# A minibinder at the surface of a HIT family hydrolase

This site on a HIT family hydrolase from Bacillales mixes hydrophobic side chains with acidic residues and exposed loop backbone. A binder must cover the greasy patches while compensating the polar groups it pulls away from water. All structures and binding effects described here are predicted by computation, not measured.

Target sequence: MDCIGCKLANKNEPVYVVYEDDYVCCFLDHLPFNEGHTLILPKKHFYEVEELDESTSKSIMEASILLSKVIKELYHPDGITICQNGGVFNELTHYHMHIVPRYENQSFSTFYSDDESANMGITERLKETQEKMVGIINKL

Starting binder, a helical design of 71 residues: MTREEKEKSLKAILAYAEIMKAMKSKEEREAFYEKVKALQEKTSPSPRAFRRFMRLLRYLLVGILAKAAEQ

The predicted pose of the binder on its target:
């Protein structure tokens, strides 16, 4: 399968995994909006949300709950955005859910910006971020 | 872009990423990246398609850049 999402979710491309189970792989977004921005991808190839099977859907929601708790403990955001982009807006052509820490003083409109050079420091710390999140997950 | 067009573009992105991962030199990777960027700017069907292509290529290479920094 020549799907970038499948390769990422099955660790056939480099990823910073923070959690996985039989159905999903959760890894840090390589071009994050904020530190702790995490993606949840099914290991099977699903494109749209309505294609997900019951077991995968359950694992995705459970992972989102876990990641929300971890992010709140590490970063104390003002809130968390959970979203998915479908159709032409799904750049990976593979279902993925975003778990994004949010702060009141930062507009979310820049989430859709193509210019993400301002997040290079966060990208350089991905290994450190991964270790922190895994550490908390292991204690839960 | 259609789903089919995005999938064809993803195959090209993966191929470029593999080529760049095999390069030994940071300078060689940067030169190749700029050649790919110039080609894609001329051949992409739209500015959105061009930006998507380049963002996904950078996405796949971030781990490579981090490894190079560690050496």
């Amino acid at each position: 399968m020549d799907c970038i999402g499948c390769k990422l979710a099955n660790k056939n491309e480099p990823v910073y995994v923070v959690y996985e189970d039989d159905y999903v792989c959760c890894f840090l977004d390589h071009l994050p909006f904020n530190e702790g921005h995490t993606l949840i991808l099914p290991k099977k190839h699903f494109y749209e949300v309505e294609e997900l099977d019951e077991s995968t859907s359950k694992s995705i929601m459970e992972a989102s709950i876990l990641l929300s708790k971890v992010i709140k403990e590490l970063y104390h955001p003002d809130g968390i955005t959970i979203c998915q982009n479908g159709g032409v807006f799904n750049e990976l052509t593979h279902y993925h859910m975003h778990i994004v820490p949010r702060y009141e003083n930062q507009s979310f409109s820049t989430f859709y910006s193509d210019d993400e050079s301002a997040n290079m420091g966060i990208t350089e710390r991905l290994k450190e971020t991964q270790e922190k999140m895994v550490g908390i997950i292991n204690k839960l | 872009m259609t789903r089919e067009e995005k999938e064809k573009s993803l195959k090209a992105i993966l191929a470029y990423a593999e080529i760049m991962k095999a390069m030994k030199s940071k300078e060689e990777r940067e030169a190749f990246y700029e050649k790919v960027k110039a080609l894609q700017e001329k051949t992409s069907p739209s500015p959105r398609a061009f930006r998507r292509f380049m963002r996904l290529l950078r996405y796949l290479l971030v781990g490579i850049l981090a490894k190079a920094a560690e050496q």

Every change is made in the binder. Each variant is compared with the parent sequence, the best design up to that point.

## Contacts along binder helices 3 and 1

Problem: Binder A66, in helix 3, grazes target Y16. Does the A66F variant gain or lose affinity?

Solution: Neither; predicted affinity is about the same, and the parent sequence stays. The ring only brushes target E124, apparently adding little useful surface.

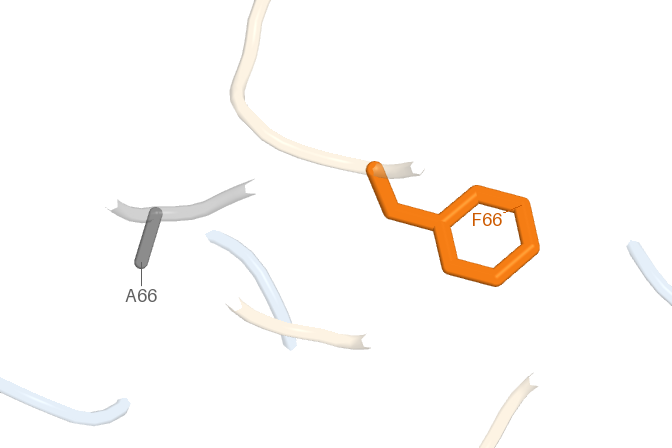
A66F, with the old binder laid onto the new pose and no target residue near enough to draw; close-ups show old side chains gray, new ones orange and target residues blue. Each close-up shows one of several predicted models, with close polar atoms joined by dashes; the description keeps to bonds found in a majority of the models.

Problem: Suppose A66G removes the methyl group near target Y16. Would the design bind more poorly?

Solution: No, it is predicted to bind about as well, and alanine stays. Glycine makes no lasting contact, suggesting that the methyl contributes little.

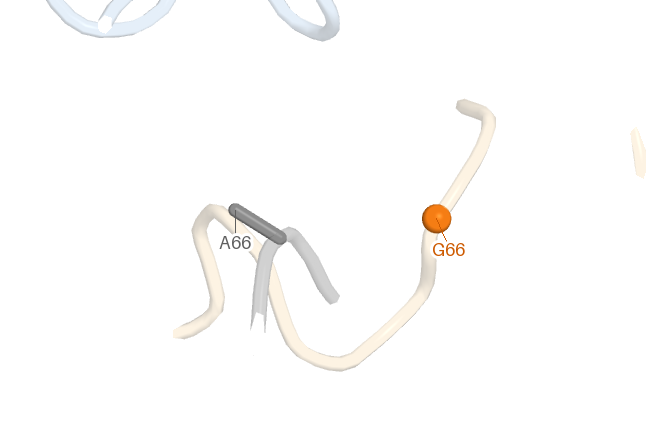
A66G, with the old binder laid onto the new pose and no target residue near enough to draw.

Problem: Binder L60, in helix 3, rests against target I4 and E13. Does L60S favour or disfavour binding?

Solution: It disfavours binding in the model and is dropped. No reliable pose emerges, but small, polar serine probably cannot replace leucine's hydrophobic packing.

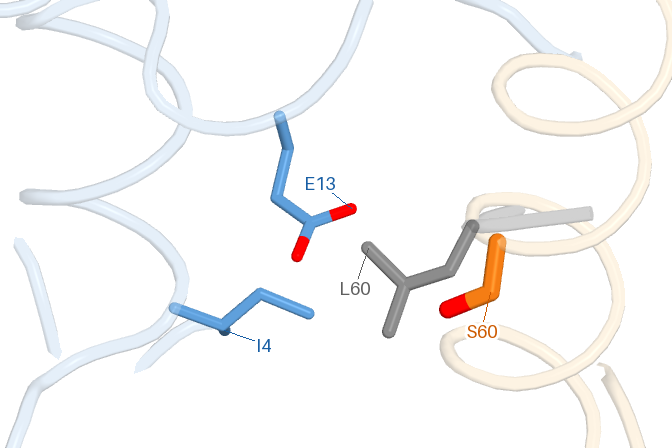
L60S, with target I4 and E13.

Problem: A66W puts tryptophan where alanine skims target Y16. How does this variant bind compared with the parent sequence?

Solution: Predicted binding is much the same, so the change is not kept. Tryptophan reaches target M120 and T123, yet bulk alone seems to earn nothing here.

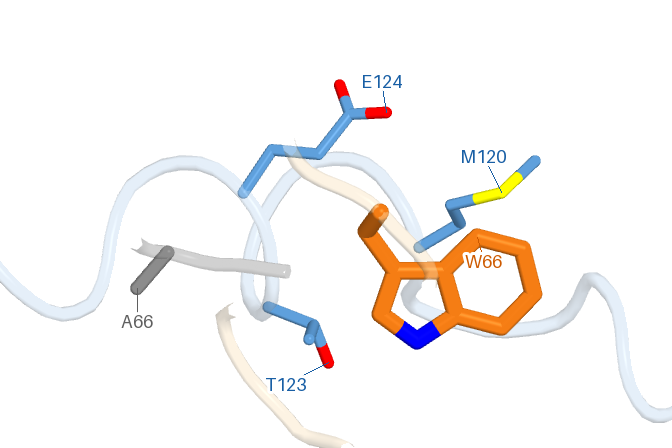
A66W, with target M120, T123 and E124, and the old binder laid onto the new pose.

Problem: Binder E7, in helix 1, lies against target T93. Does E7T raise or lower affinity?

Solution: Neither; computed affinity holds roughly steady, and glutamate stays. Threonine only grazes target T93, so close packing here appears dispensable.

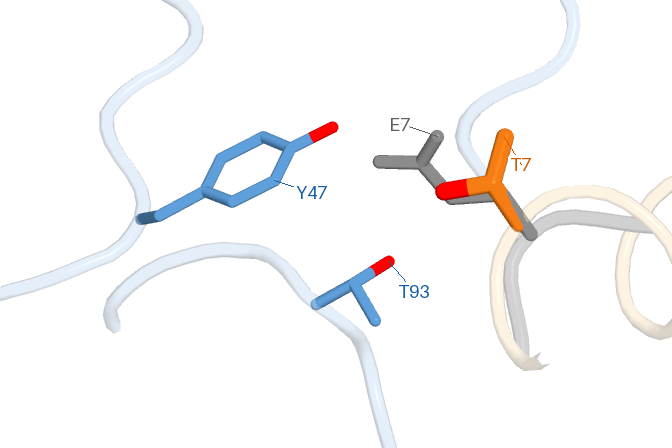
E7T, with target Y47 and T93.

Problem: Binder E18, in helix 1, sits near the like charge of target E13. Would E18W make a poorer binder?

Solution: Yes, a far poorer one by prediction, and it is discarded. Without a dependable pose, contacts cannot explain why. Any relief of repulsion may be outweighed by the difficulty of fitting a large ring.

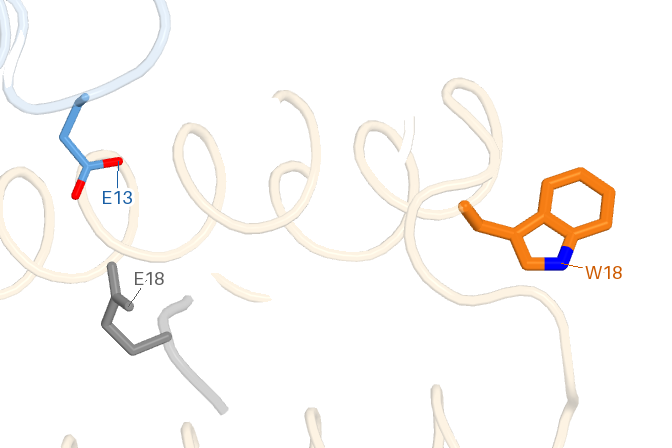
E18W laid onto the earlier design's pose, with target E13.

## Binder positions facing target D114, Y16 and I4

Problem: In helix 3, binder R51 packs against target D114 and forms a salt bridge with it, while binder A66 grazes target Y16. Comment on whether R51H+A66Q favours binding.

Solution: It strongly favours predicted binding, and this variant becomes the parent sequence. Histidine keeps the packing without the salt bridge. Glutamine hydrogen-bonds to target Y16 and the backbone of target T123. Binder Y33, R58 and K67 also gain packing against target E116, L31 and P14, respectively. The new hydrogen bonds plausibly help, but this variant cannot separate the two changes.

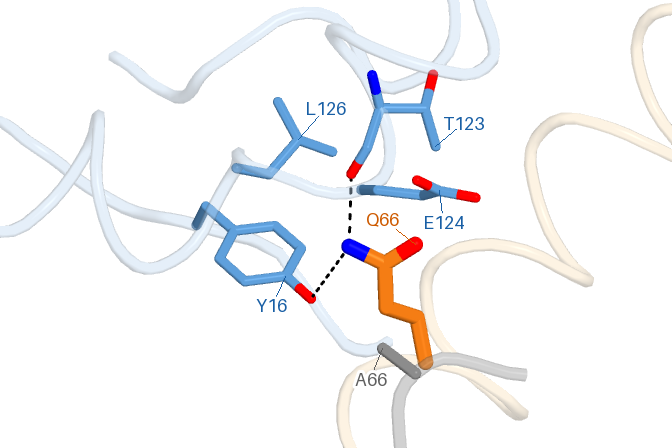
A66Q, with target Y16, T123, E124 and L126.

Problem: Binder L10, in helix 1, leans on target I4, and binder I64, in helix 3, brushes target E13 and P14. Describe how L10H+I64V binds relative to the parent sequence.

Solution: It is predicted to bind about equally, and neither change is kept. Histidine retains the packing and hydrogen-bonds to the backbone of target D2, I4 and L92. Valine makes no stable contact, and the packing just gained by binder Y33, R58 and K67 disappears. Gains and losses may cancel.

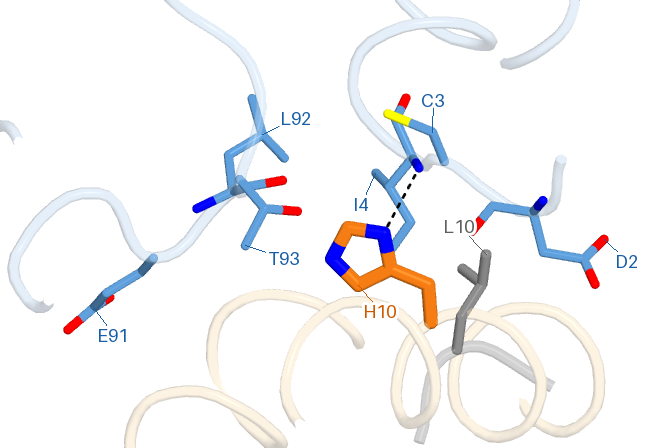
L10H, with target D2, I4, L92 and their neighbours.

## Binder helix 2 and the C-terminal part of helix 3

Problem: Binder K37, in helix 2, forms a salt bridge with target E116. Does the K37L variant gain or lose affinity?

Solution: It loses a great deal of predicted affinity, so lysine stays. Leucine finds no steady partner, and binder Y33 also loses its hydrogen bond and packing with target E116. The positive charge probably holds that glutamate in place.

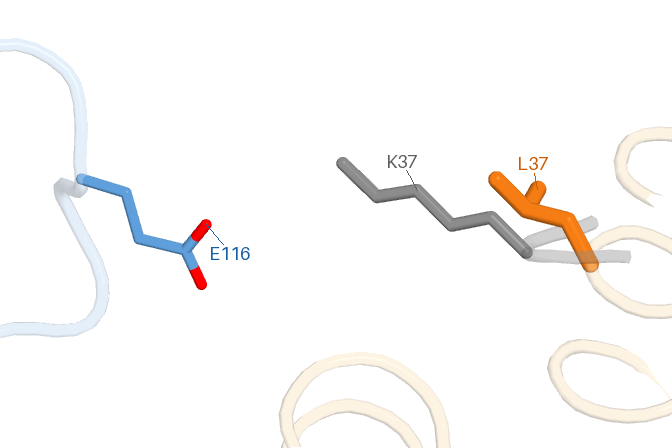
K37L, with target E116.

Problem: Binder E70, near the end of helix 3, hydrogen-bonds to target Y16 and packs against target Y16 and K127. Suppose E70D is present. Is binding poorer?

Solution: Yes, predicted binding is poorer, and glutamate stays. Aspartate loses these contacts, and binder Q66 loses its hydrogen bond to target Y16. With charge unchanged, shorter reach is the likely cause.

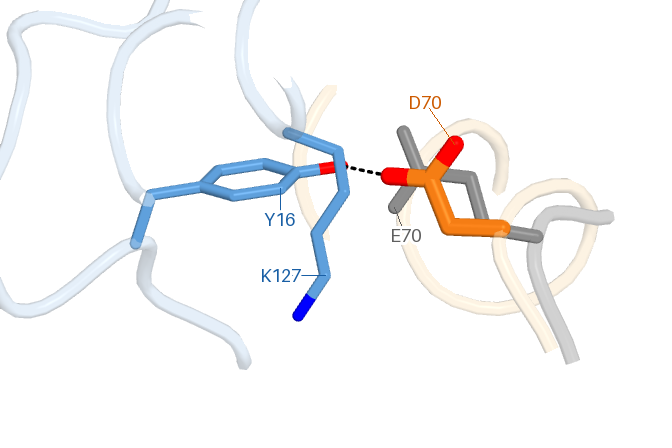
E70D, with target Y16 and K127.

Problem: Binder V62, in helix 3, nestles against target H30 and T123. Does V62A favour or disfavour binding?

Solution: It strongly disfavours modelled binding and is rejected. Alanine only skims target H30, L31 and T123, while binder R58, Y59 and L60 each lose some packing. Removing valine's branches seems to loosen the whole patch.

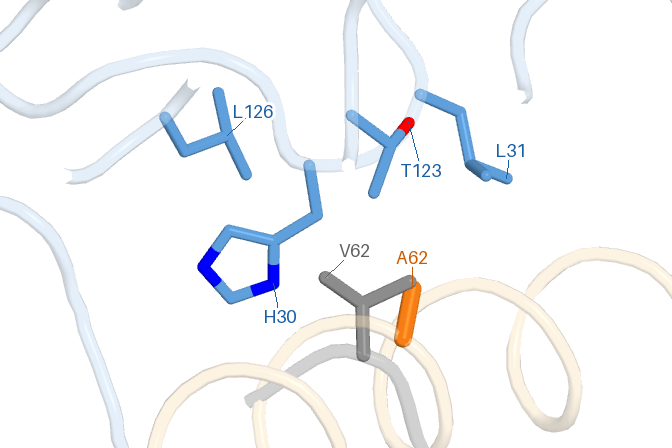
V62A, with target H30, L31, T123 and L126.

Problem: Binder R58, in helix 3, lies against target L31 and E116, forming a salt bridge with the latter. How does R58Q compare with the parent sequence?

Solution: It is predicted to bind more weakly, so arginine stays. Glutamine still meets target L31, but both it and binder Y33 lose target E116. As at binder position 37, a positive partner for this acid appears valuable.

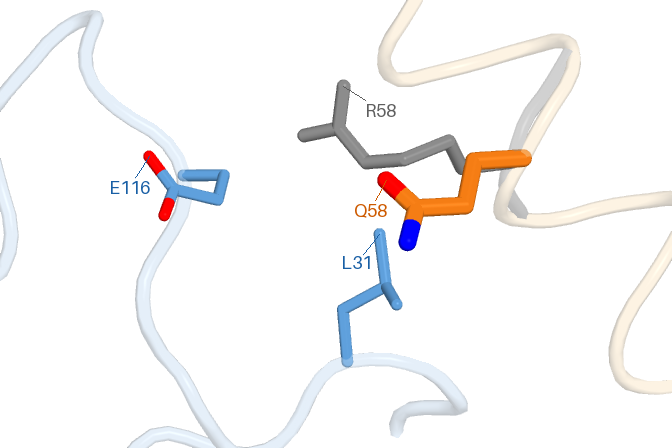
R58Q, with target L31 and E116.

Problem: Binder I64 lightly touches target E13 and P14. Does I64V alone raise or lower affinity?

Solution: It lowers computed affinity and is set aside. Valine loses those contacts, and binder R58 and K67 lose packing against target L31 and P14, respectively. Isoleucine may support its neighbours, and L10H may have offset this cost in the earlier pair.

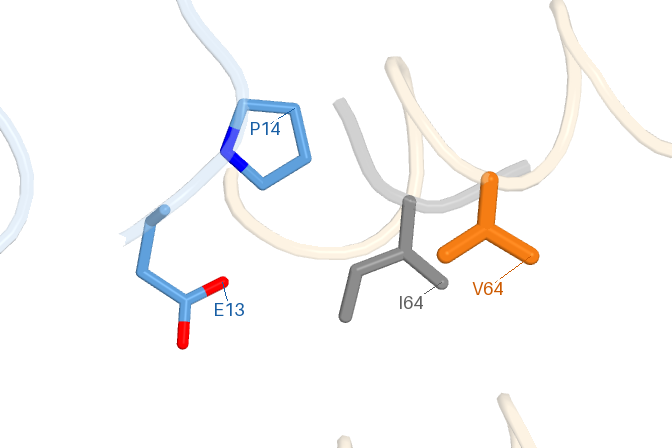
I64V, with target E13 and P14.

Problem: Binder Q66 hydrogen-bonds to target Y16 and the backbone of target T123. Would Q66R give a poorer binder?

Solution: Yes, the prediction is poorer, and glutamine stays. Arginine packs against target T123 and E124 and hydrogen-bonds to their backbone, but gives up target Y16. An amide, which both donates and accepts hydrogen bonds, may suit this spot better.

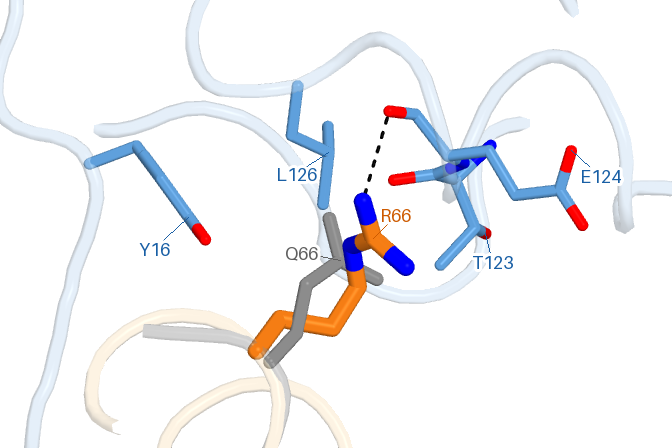
Q66R, with target Y16, T123, E124 and L126.

Problem: Binder Y59, in helix 3, sits among target L8, F27, D29, H30 and L31, with backbone hydrogen bonding to H30. Comment on whether Y59W favours binding.

Solution: It favours predicted binding and joins the parent sequence. Tryptophan keeps the same packing partners and hydrogen-bonds to target D29, while the backbone of binder G63 gains a hydrogen bond to target H30. The larger ring probably fills this pocket better, although binder R58 and L60 lose some packing.

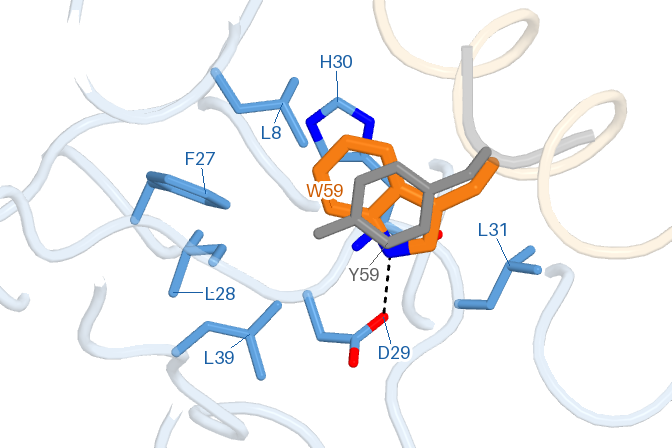
Y59W, with target L8, F27, D29, H30, L31 and their neighbours.

## The N-terminal part of binder helix 3, and helix 1

Problem: Binder R48, in helix 3, rests on target F89. Describe how R48E binds compared with the parent sequence.

Solution: It is predicted to bind more tightly and is carried forward. Glutamate has no steady target contact, so its own contacts do not explain the gain. The binder may settle differently: its L10, I13 and L14 gain packing against target T93, I4 and K7, respectively, while its Y33 and acidic E34 disengage from target E116.

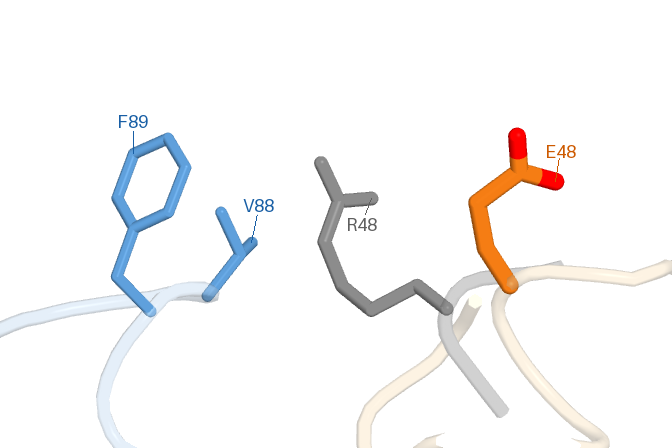
R48E, with target V88 and F89.

Problem: Binder H51 packs against target D114. Does H51R, restoring the starting residue, gain or lose affinity?

Solution: Neither; predicted affinity is about unchanged, and histidine stays. Arginine packs against the same aspartate. This suggests that A66Q drove the earlier paired gain, though the surrounding sequence now differs.

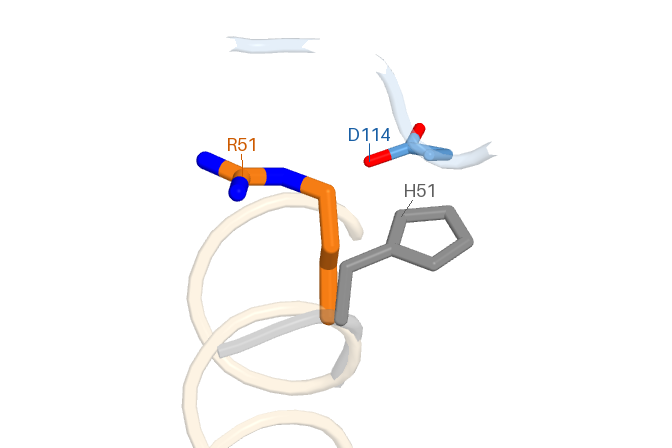
H51R, with target D114.

Problem: Binder L10 now contacts target I4, L92 and T93. Suppose L10D is present. Would binding be poorer?

Solution: No, it is predicted to be better, and the change is kept. Aspartate still packs against target I4 and hydrogen-bonds to target T93. Binder R3 gains a hydrogen bond to target H45 and a salt bridge with target E51, although binder R52 loses its bridge to target E91. As histidine also hinted, this loop-facing position seems to suit a hydrogen-bonding side chain.

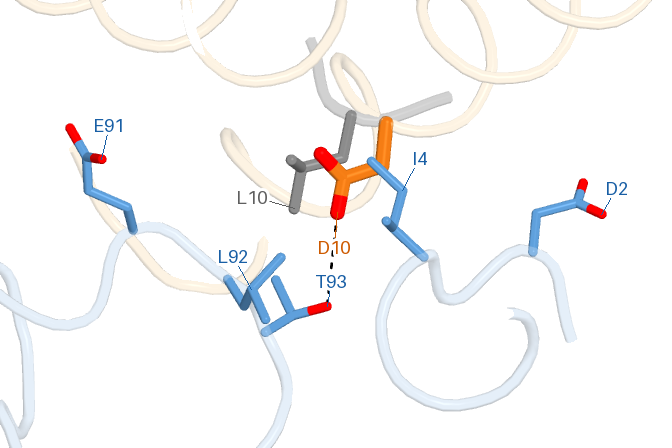
L10D, with target D2, I4, E91, L92 and T93.

## The whole interface

The best design carries L10D+R48E+R51H+Y59W+A66Q and is predicted to bind far better than the starting binder.

Final sequence: MTREEKEKSDKAILAYAEIMKAMKSKEEREAFYEKVKALQEKTSPSPEAFHRFMRLLRWLLVGILQKAAEQ

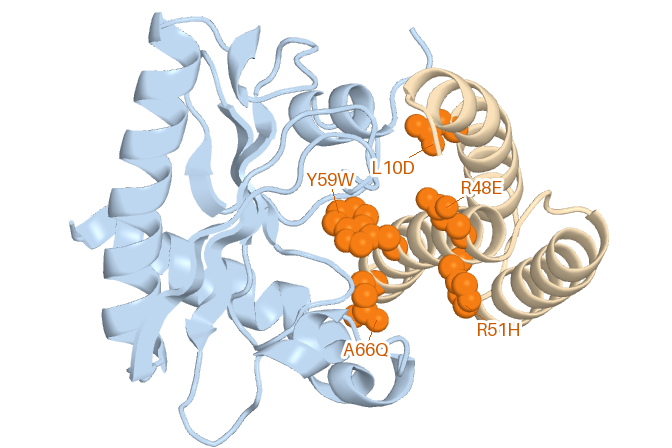
The final complex, with the target pale blue, the binder pale orange and side chains that differ from the start as orange spheres.

The predictions favour a well-filled hydrophobic centre on binder helix 3: tryptophan at 59 against target L8, F27 and D29 to L31, supported by binder L60, V62 and I64. Near target Y16, they favour polar side chains of suitable reach, glutamine at binder position 66 and glutamate at 70. They also favour keeping binder K37 and R58 positive, although their salt bridges to target E116 are absent from the final model.

Elsewhere in the binder, the predictions prefer aspartate to leucine at 10, facing target T93, and glutamate to arginine at 48, probably for indirect reasons. Positions 7 and 51 tolerate the alternatives tried. The changes to avoid, on these predictions, are shrinking 60, 62, 64 or 70, neutralising 37 or 58, and placing tryptophan at 18 or arginine at 66.